# Side-chain changes in a minibinder against an Xre-like antitoxin domain protein

The target was an antitoxin Xre-like helix-turn-helix domain-containing protein from Bacteroidota, possibly just one domain of it. Its site consisted of helices and loops bearing aromatic and aliphatic side chains, interspersed with charged ones. The binder was a 65-residue minibinder with two helices.

Target sequence: MFILIGSKLKKFISNFEKIRIFRNSISFVMKTVAQPGSNLKSKFNHIDMDSNFSIVLSARKGLHTKVFYDFAEAIKMPERRLAAIMNVSARTISNYKEAQKTLEPLYGEHLLKLISLFEKGEELFGTIDEFNYWLQKPFWNSTEKPSDWLTTGGGVDFLSEELNKMAEGYPG

Starting binder: MTKEERKAAFDRKYRSSMADLKELLAEAQEMSKDEAKREEAWELEQLIESAQRQLDKAYDRVMAQ

A model of the two together, with the target as the first chain:
Amino acid sequence: MFILIGSKLKKFISNFEKIRIFRNSISFVMKTVAQPGSNLKSKFNHIDMDSNFSIVLSARKGLHTKVFYDFAEAIKMPERRLAAIMNVSARTISNYKEAQKTLEPLYGEHLLKLISLFEKGEELFGTIDEFNYWLQKPFWNSTEKPSDWLTTGGGVDFLSEELNKMAEGYPG
Amino acid sequence: MTKEERKAAFDRKYRSSMADLKELLAEAQEMSKDEAKREEAWELEQLIESAQRQLDKAYDRVMAQ
């Protein structure tokens, strides 16, 4: 990170740093009244999804259908909605569970991308509830909202990059 | 420290933090008037407003004790 005499770059870095400092300060205060909650990253740390390469490999091995249900519960999303996002019927997912099948690689890859995205969102916004709120807010330049982009792998990749920009800030 | 003393201390921290967040939000809103900065402004607004909501929730919980 470089700091230049240019007032625009200096001002932007200062604003992001102020917010980072306030979030840290607010996090400290909120610990006095925070409810216990599990970190999504710790809940799914047994699955290798650290990179697109790892996600592809994990999906090709066959992801346990239980992961679908654990994820839906963890993010407080109805199972029917998660199934719709993944372009699979709720009956199909239920049949996979009953037959103790693993998810087909395409469904598994999409699910792992969603889990990775939500882990990033939880980290950035502090709670799943706040990330879910953000998913419903229209983008700055559109009537579309982030939740509209969850239905494809490319859409999830787009959102992941948007969160990266928010987390790292603009250089100026 | 009594319950009332703890509430008073939290109230002061809440007011100071919220005042700072409101100032930052105003700066982000002013940024949004410049088309070249609208995305950056929107991102800042989302993060600031999220922090405000979380602080309000914490305030309500502490004051209800």
């Amino acid at each position: 990170m470089f700091i230049l005499i240019g007032s625009k770059l200096k001002k932007f870095i200062s604003n992001f740093e102020k917010i980072r400092i306030f979030r840290n300060s607010i996090s400290f205060v909120m610990k006095t009244v925070a409810q216990p909650g599990s970190n999504l990253k710790s809940k799914f740390n047994h699955i290798d999804m650290d990179s697109n390469f790892s996600i592809v490999l994990s999906a090709r091995k066959g992801l346990h259908t239980k992961v679908f249900y654990d994820f839906a519960e963890a993010i407080k999303m109805p199972e029917r909605r998660l199934a719709a996002i993944m372009n699979v019927s709720a009956r199909t997912i239920s049949n996979y569970k009953e037959a103790q099948k693993t998810l087909e690689p395409l469904y598994g890859e999409h699910l792992l991308k969603l889990i990775s995205l939500f882990e990033k969102g939880e980290e950035l916004f502090g709670t799943i509830d706040e990330f879910n709120y953000w998913l419903q807010k229209p983008f700055w330049n559109s009537t579309e909202k982030p939740s509209d982009w969850l239905t494809t792998g490319g859409g999830v990749d787009f959102l992941s990059e948007e969160l990266n920009k928010m987390a790292e800030g603009y250089p100026g | 420290m009594t319950k009332e003393e703890r509430k008073a201390a939290f109230d002061r921290k809440y007011r100071s933090s919220m005042a700072d967040l409101k100032e930052l939000l105003a700066e982000a809103q002013e940024m949004s008037k410049d088309e070249a900065k609208r995305e950056e402004a929107w991102e800042l607004e989302q993060l600031i407003e999220s922090a405000q909501r979380q602080l309000d929730k914490a305030y309500d919980r502490v004051m209800a004790q």

All structures and binding effects described here were computed, not measured in a laboratory. Each mutant was made from, and compared with, the best design so far, called the baseline. Changed residues always belong to the binder, and their contact partners to the target.

## F10Y + L47I

Phe10, on the first helix, rested on Val29, while Leu47, on the second, lay against Leu124, Phe125 and Met166. The predicted effect was strongly unfavorable for binding. The mutant could not be placed reliably on the target. Either the added hydroxyl or isoleucine's branching near the backbone may have disturbed a hydrophobic fit.

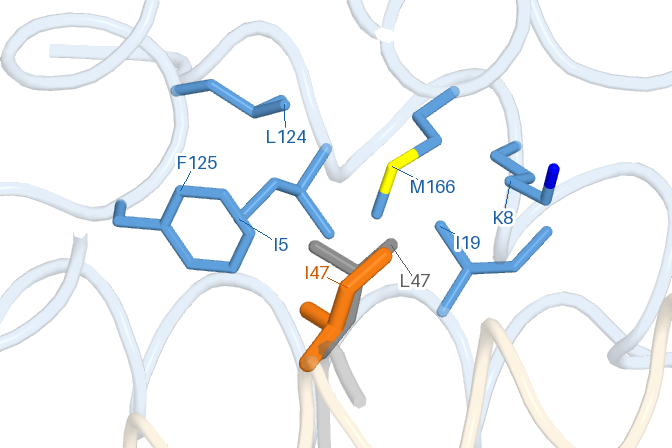
L47I near target Leu124, Phe125 and Met166, with the old side chain gray, the new one orange and target residues blue. Only one of the repeated predictions is pictured each time, with dashes for its possible hydrogen bonds; the text follows the consensus of the predictions, so the two can differ.

## E40N + E43T

On the second helix, Glu40 touched Tyr170. Glu43 hydrogen-bonded to that tyrosine, contacted Met166 and sat near the like-charged Glu162. Versus the baseline, this mutant was predicted to be the weaker binder. No dependable binding geometry emerged, so any explanation is tentative, but the shorter side chains may have lacked reach.

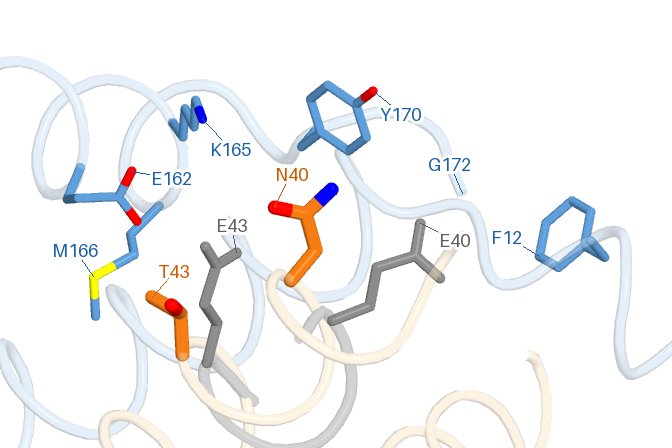
E43T and E40N near target Glu162, Met166 and Tyr170.

## E43R

Here Glu43, with its Tyr170 hydrogen bond and acidic neighbor Glu162, was changed alone. What this produced in the model was tighter binding. Arg43 formed a salt bridge with Glu162 and lay along Lys165 and Met166. Turning repulsion into attraction probably outweighed the nearby positive charge of Lys165, the lost hydrogen bond and the loss of binder Glu39's salt bridge to Lys165. This mutant became the baseline.

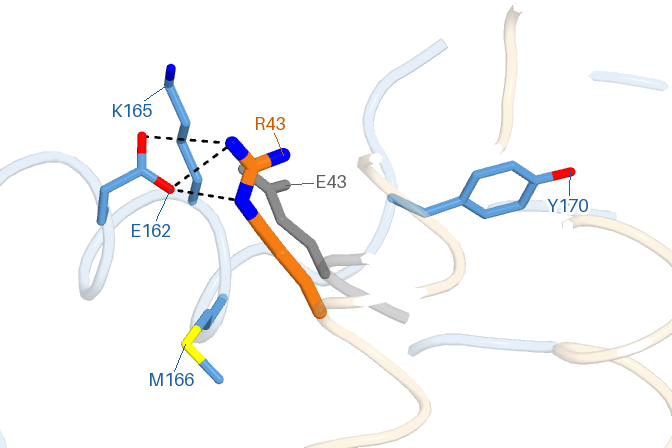
E43R among target Glu162, Lys165, Met166 and Tyr170.

## W42Y

Trp42, on the second helix, nestled against Trp134, Phe139 and Trp140. The change seemed binding-neutral in the prediction. The binder shifted, and Tyr42 gave up Trp134, kept the other two rings and hydrogen-bonded to the Pro138 backbone. That bond may have offset the smaller ring. The baseline was retained.

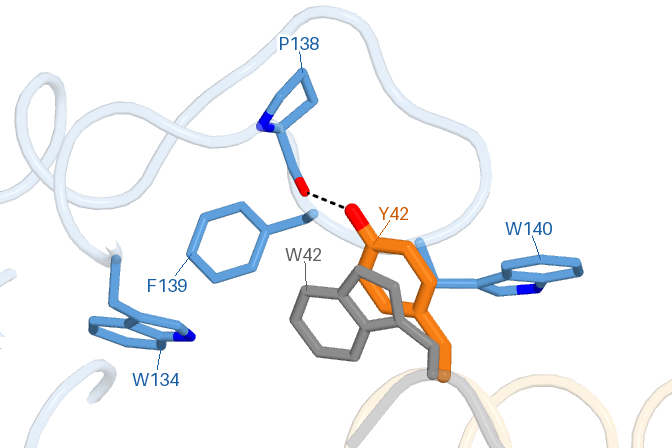
W42Y beside target Trp134, Pro138, Phe139 and Trp140.

## W42Y + L47F

The same change at Trp42 was paired with one at Leu47, which contacted Leu124, Phe125 and Met166. The computed effect was unfavorable for binding. Tyr42 behaved as before, while Phe47 touched Phe22 instead of Met166. Since W42Y alone had been neutral, the bulkier residue at 47 was the likely cause.

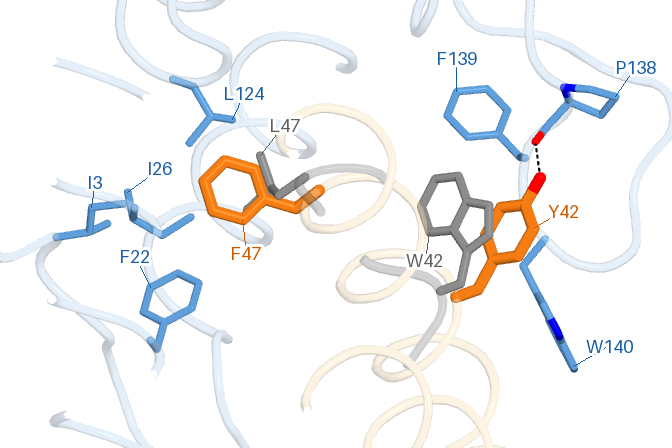
L47F and W42Y with target Phe22, Leu124, Phe139 and Trp140.

## E40F + L55D

Glu40 only grazed Gly169, Tyr170 and Pro171, and Leu55, farther along the second helix, rested on Val29. This mutant was predicted to bind far more weakly than the baseline. Phe40 reached Phe22, Gly169 and Pro171, but Asp55 merely brushed Val33, and the repositioned binder lost the salt bridge from its Lys57 to Glu130. A charge facing hydrophobic surface was plausibly costly, although neither change was tested alone.

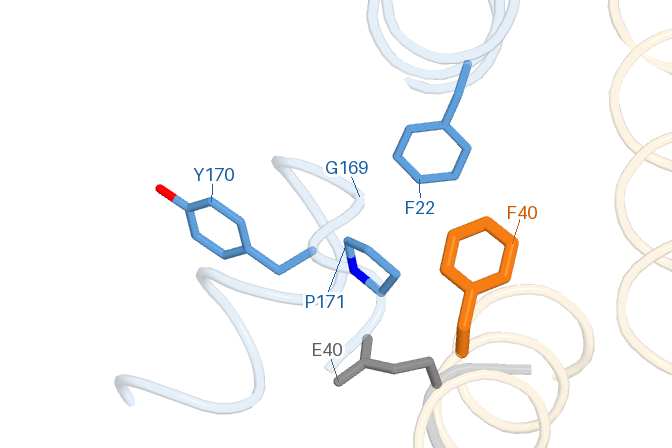
E40F near target Phe22, Gly169, Tyr170 and Pro171.

## R53M

Arg53, on the second helix, formed a salt bridge with Glu130 and leaned on Tyr133. Replacing it produced much weaker predicted binding, with no trustworthy placement on the target. Methionine is long but uncharged, suggesting that the positive charge mattered.

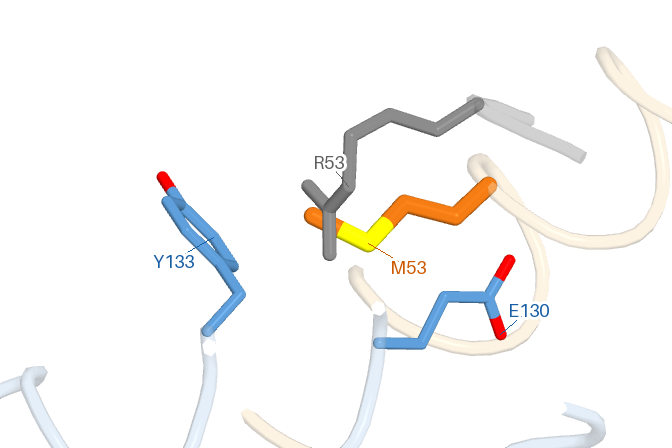
R53M beside target Glu130 and Tyr133.

## M31Y + E39F

Met31, on the first helix, had no lasting target contact. Glu39, on the second, touched Trp140 and lay near Glu162. In the model, the pair seemed to hurt binding. Tyr31 found no steady partner and Phe39 still touched Trp140, so the contacts did not explain the decline.

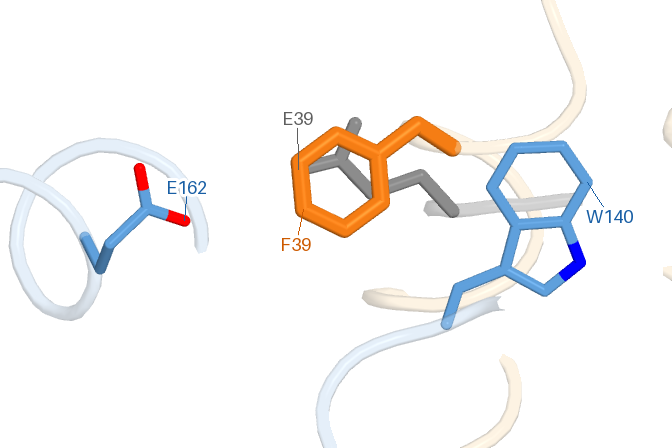
E39F near target Trp140 and Glu162.

## R43E + I48D

Arg43 paired with Glu162, while Ile48, on the same helix, had no consistent partner. The predicted effect was unfavorable for binding. The binder moved, Glu43 again faced the like charge of Glu162, and Asp48 met Phe22. Both the lost salt bridge and a carboxylate against an aromatic ring could have contributed.

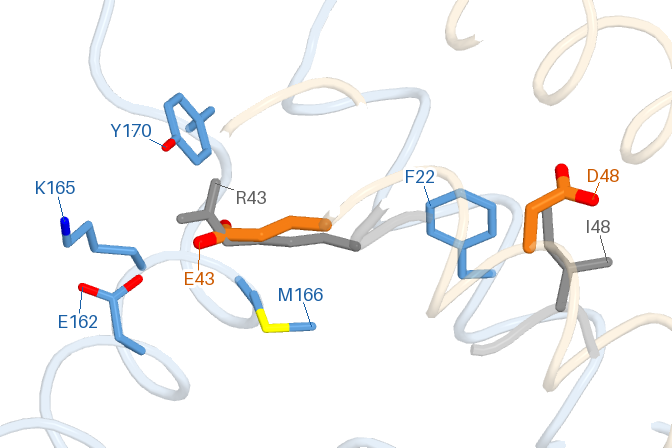
R43E and I48D with target Phe22, Glu162, Lys165 and Met166.

## E40Q + Q46S

Glu40 skimmed the loop around Tyr170, and Gln46, on the second helix, contacted Trp134, Lys137 and Met166. Versus the baseline, this mutant was computed to be the stronger binder. Gln40 settled on Pro171, whereas Ser46 made only faint contact. The binder shifted, bringing its Lys13, Asp20 and Leu21 against Phe28, Ile21 and Ser25, respectively. Less bulk at 46 or less charge at 40 may have allowed better seating. Both changes were carried forward.

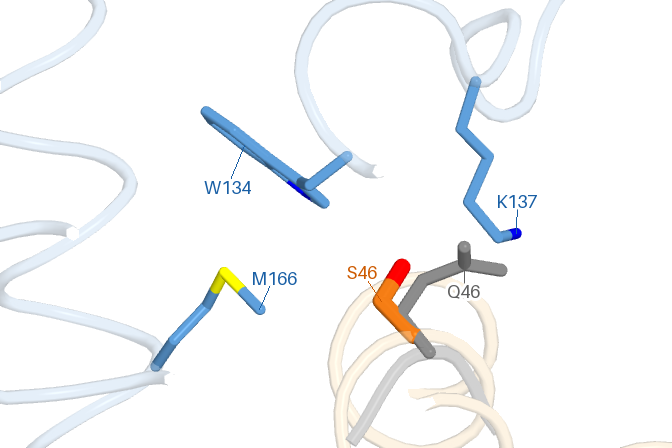
Q46S near target Trp134, Lys137 and Met166.

## L47F

Leu47 now sat among Phe22, Leu124, Phe125 and Met166. What this single change produced was far weaker modelled binding. Phe47 lost Phe22 and the binder was displaced, separating its Trp42 from Pro138 and its Ser50 from Phe125. The ring was probably too large for this hydrophobic patch.

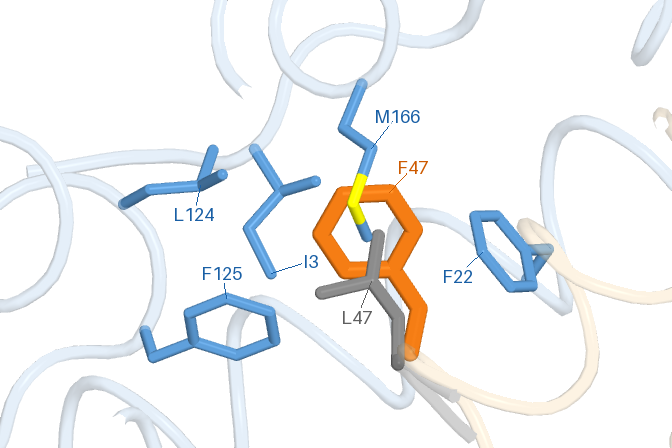
L47F among target Phe22, Leu124, Phe125 and Met166.

## E27Q + R43D

Glu27, on the first helix, formed a salt bridge with Lys18, as Arg43 did with Glu162. In the prediction, these changes appeared to hurt binding badly. Gln27 only brushed Asn15, and Asp43 hydrogen-bonded to Tyr170 but sat near Glu162. The binder shifted, losing contacts with Phe28 and Thr32. Giving up both salt bridges was the likely cost.

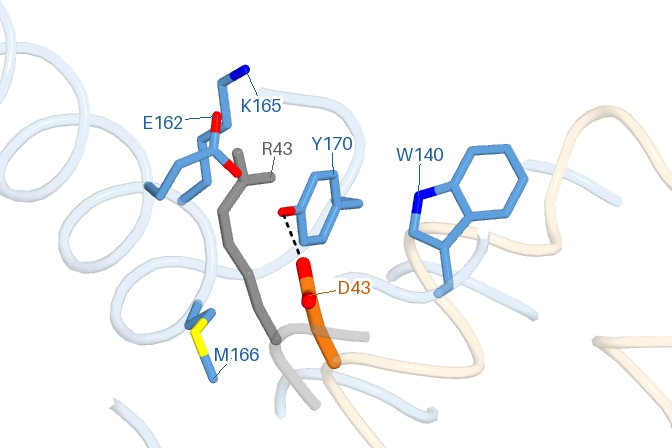
R43D near target Glu162, Lys165, Met166 and Tyr170.

## S50K + R53W

Ser50, on the second helix, touched Phe125 and hydrogen-bonded to Glu130, the partner of Arg53. The computed effect was highly unfavorable for binding, and no credible bound arrangement was found. A lysine at 50 evidently did not make up for losing the arginine, and either new side chain may have crowded the site.

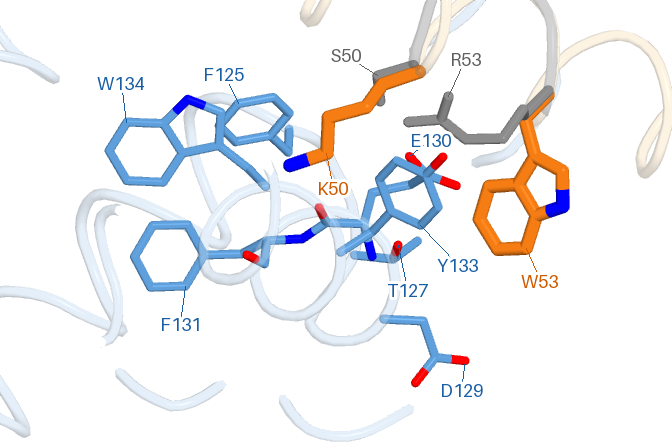
R53W and S50K, with the mutant laid onto the earlier design's pose, near target Phe125, Glu130 and Tyr133.

## S17R + L44S

Ser17, on the first helix, touched Phe28, and Leu44, on the second, contacted Phe22 and Tyr170. The mutant was predicted to bind about as well as the baseline, which was kept. Arg17 spanned Ser25 and Phe28, Ser44 touched Pro171, and binder Glu27 gained a hydrogen bond to Tyr170. These gains may have balanced the loss of leucine's packing.

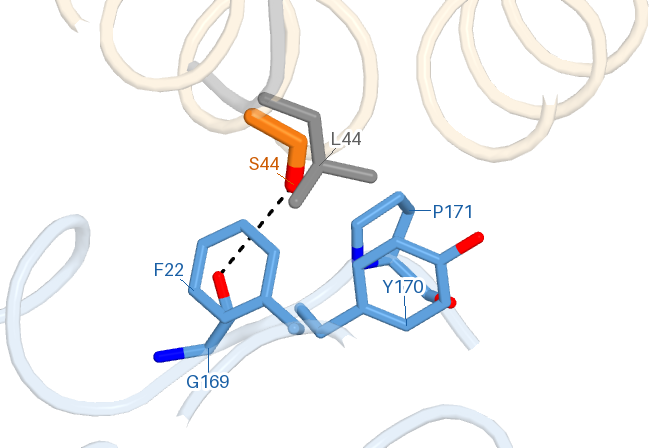
L44S near target Phe22, Tyr170 and Pro171.

## R43E

Arg43 bridged to Glu162 and lay against Lys165 and Met166. Changing it alone produced much weaker predicted binding. Glu43 recovered its Tyr170 hydrogen bond but faced Glu162, and the shifted binder lost packing at its Ser17, Asp20 and Leu44. This supported the inference that position 43 needed a positive charge.

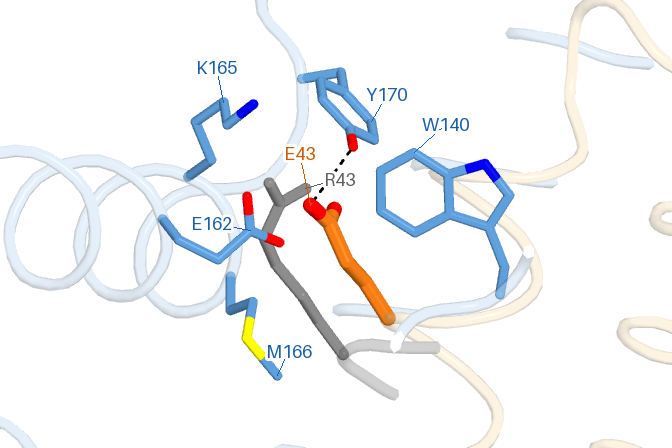
R43E among target Glu162, Lys165, Met166 and Tyr170.

## E39K + W42Y

Glu39 touched Trp140. Trp42 contacted Trp134 and the loop from Lys137 to Trp140, hydrogen-bonding to the Pro138 backbone. In the model, the pair seemed to help binding. Lys39 stayed on Trp140, while Tyr42 kept the loop contacts and hydrogen-bonded to Trp134 and the Lys137 backbone. Those bonds, or a cation beside the tryptophan ring, may explain the gain. W42Y had been neutral on an earlier baseline, but neither change was isolated on this one. Both were kept.

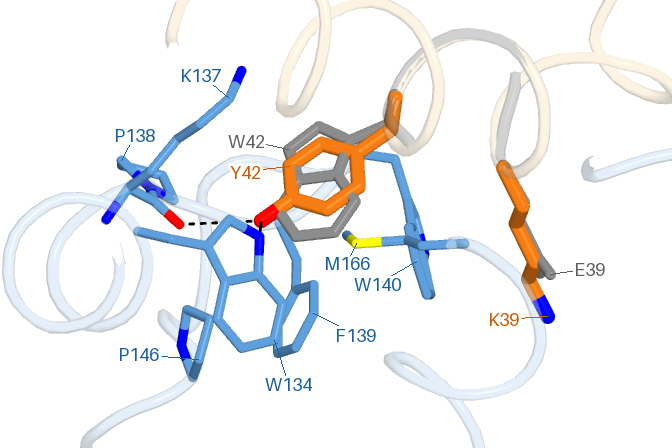
W42Y and E39K with target Trp134, Lys137, Phe139 and Trp140.

## L47D

Leu47 occupied the patch formed by Phe22, Leu124, Phe125 and Met166. Versus the baseline, this mutant was expected to be a far weaker binder. The binder moved, and Asp47 left the patch for salt bridges with Arg20 and Arg23 and a hydrogen bond to Tyr170. These apparently could not replace the hydrophobic packing and the first helix's lost contacts with Phe28 and Thr32.

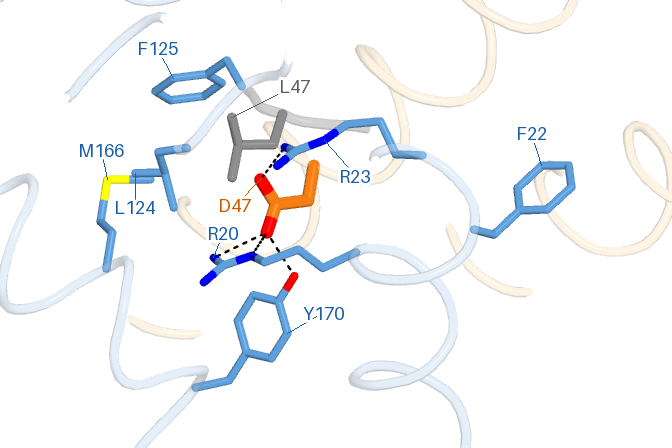
L47D with target Arg20, Arg23, Phe22, Phe125 and Tyr170.

## The design with E39K + E40Q + W42Y + E43R + Q46S

The best design carried these five changes. It was predicted to bind far better than the starting binder, with a confidently modelled interface.

Final binder: MTKEERKAAFDRKYRSSMADLKELLAEAQEMSKDEAKRKQAYRLESLIESAQRQLDKAYDRVMAQ

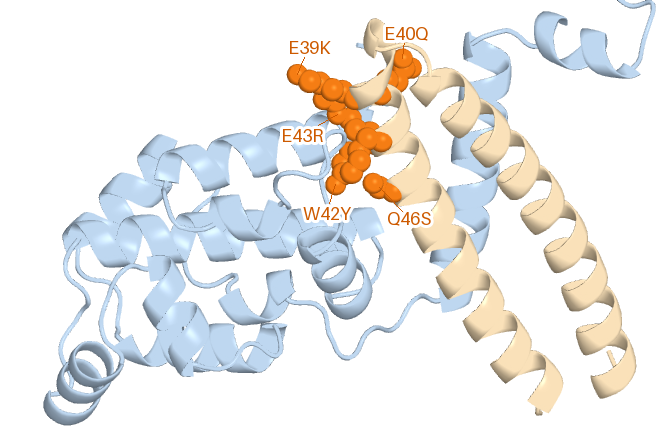
The whole final complex, with the target pale blue, the binder pale orange and side chains that differ from the start as orange spheres.

## What the predictions favor

The predictions favor leucine at binder position 47, against target Phe22, Leu124, Phe125 and Met166. They also favor arginines at 43 and 53, paired with target Glu162 and Glu130, the latter also held by binder Ser50 and Lys57. An aromatic residue at 42 suits the target loop carrying Phe139 and Trp140.

Lys39 with Tyr42, and Gln40 with Ser46, are supported only as pairs. Binder Glu27 opposite target Lys18, and binder Leu55 against target Phe28 and Val29, appear worth keeping, though neither was changed alone.

The predictions argue against an acid at 43, an uncharged residue at 53, and a ring or an acid at 47. Extra contacts are not expected to help if gaining them pulls the binder off these anchors.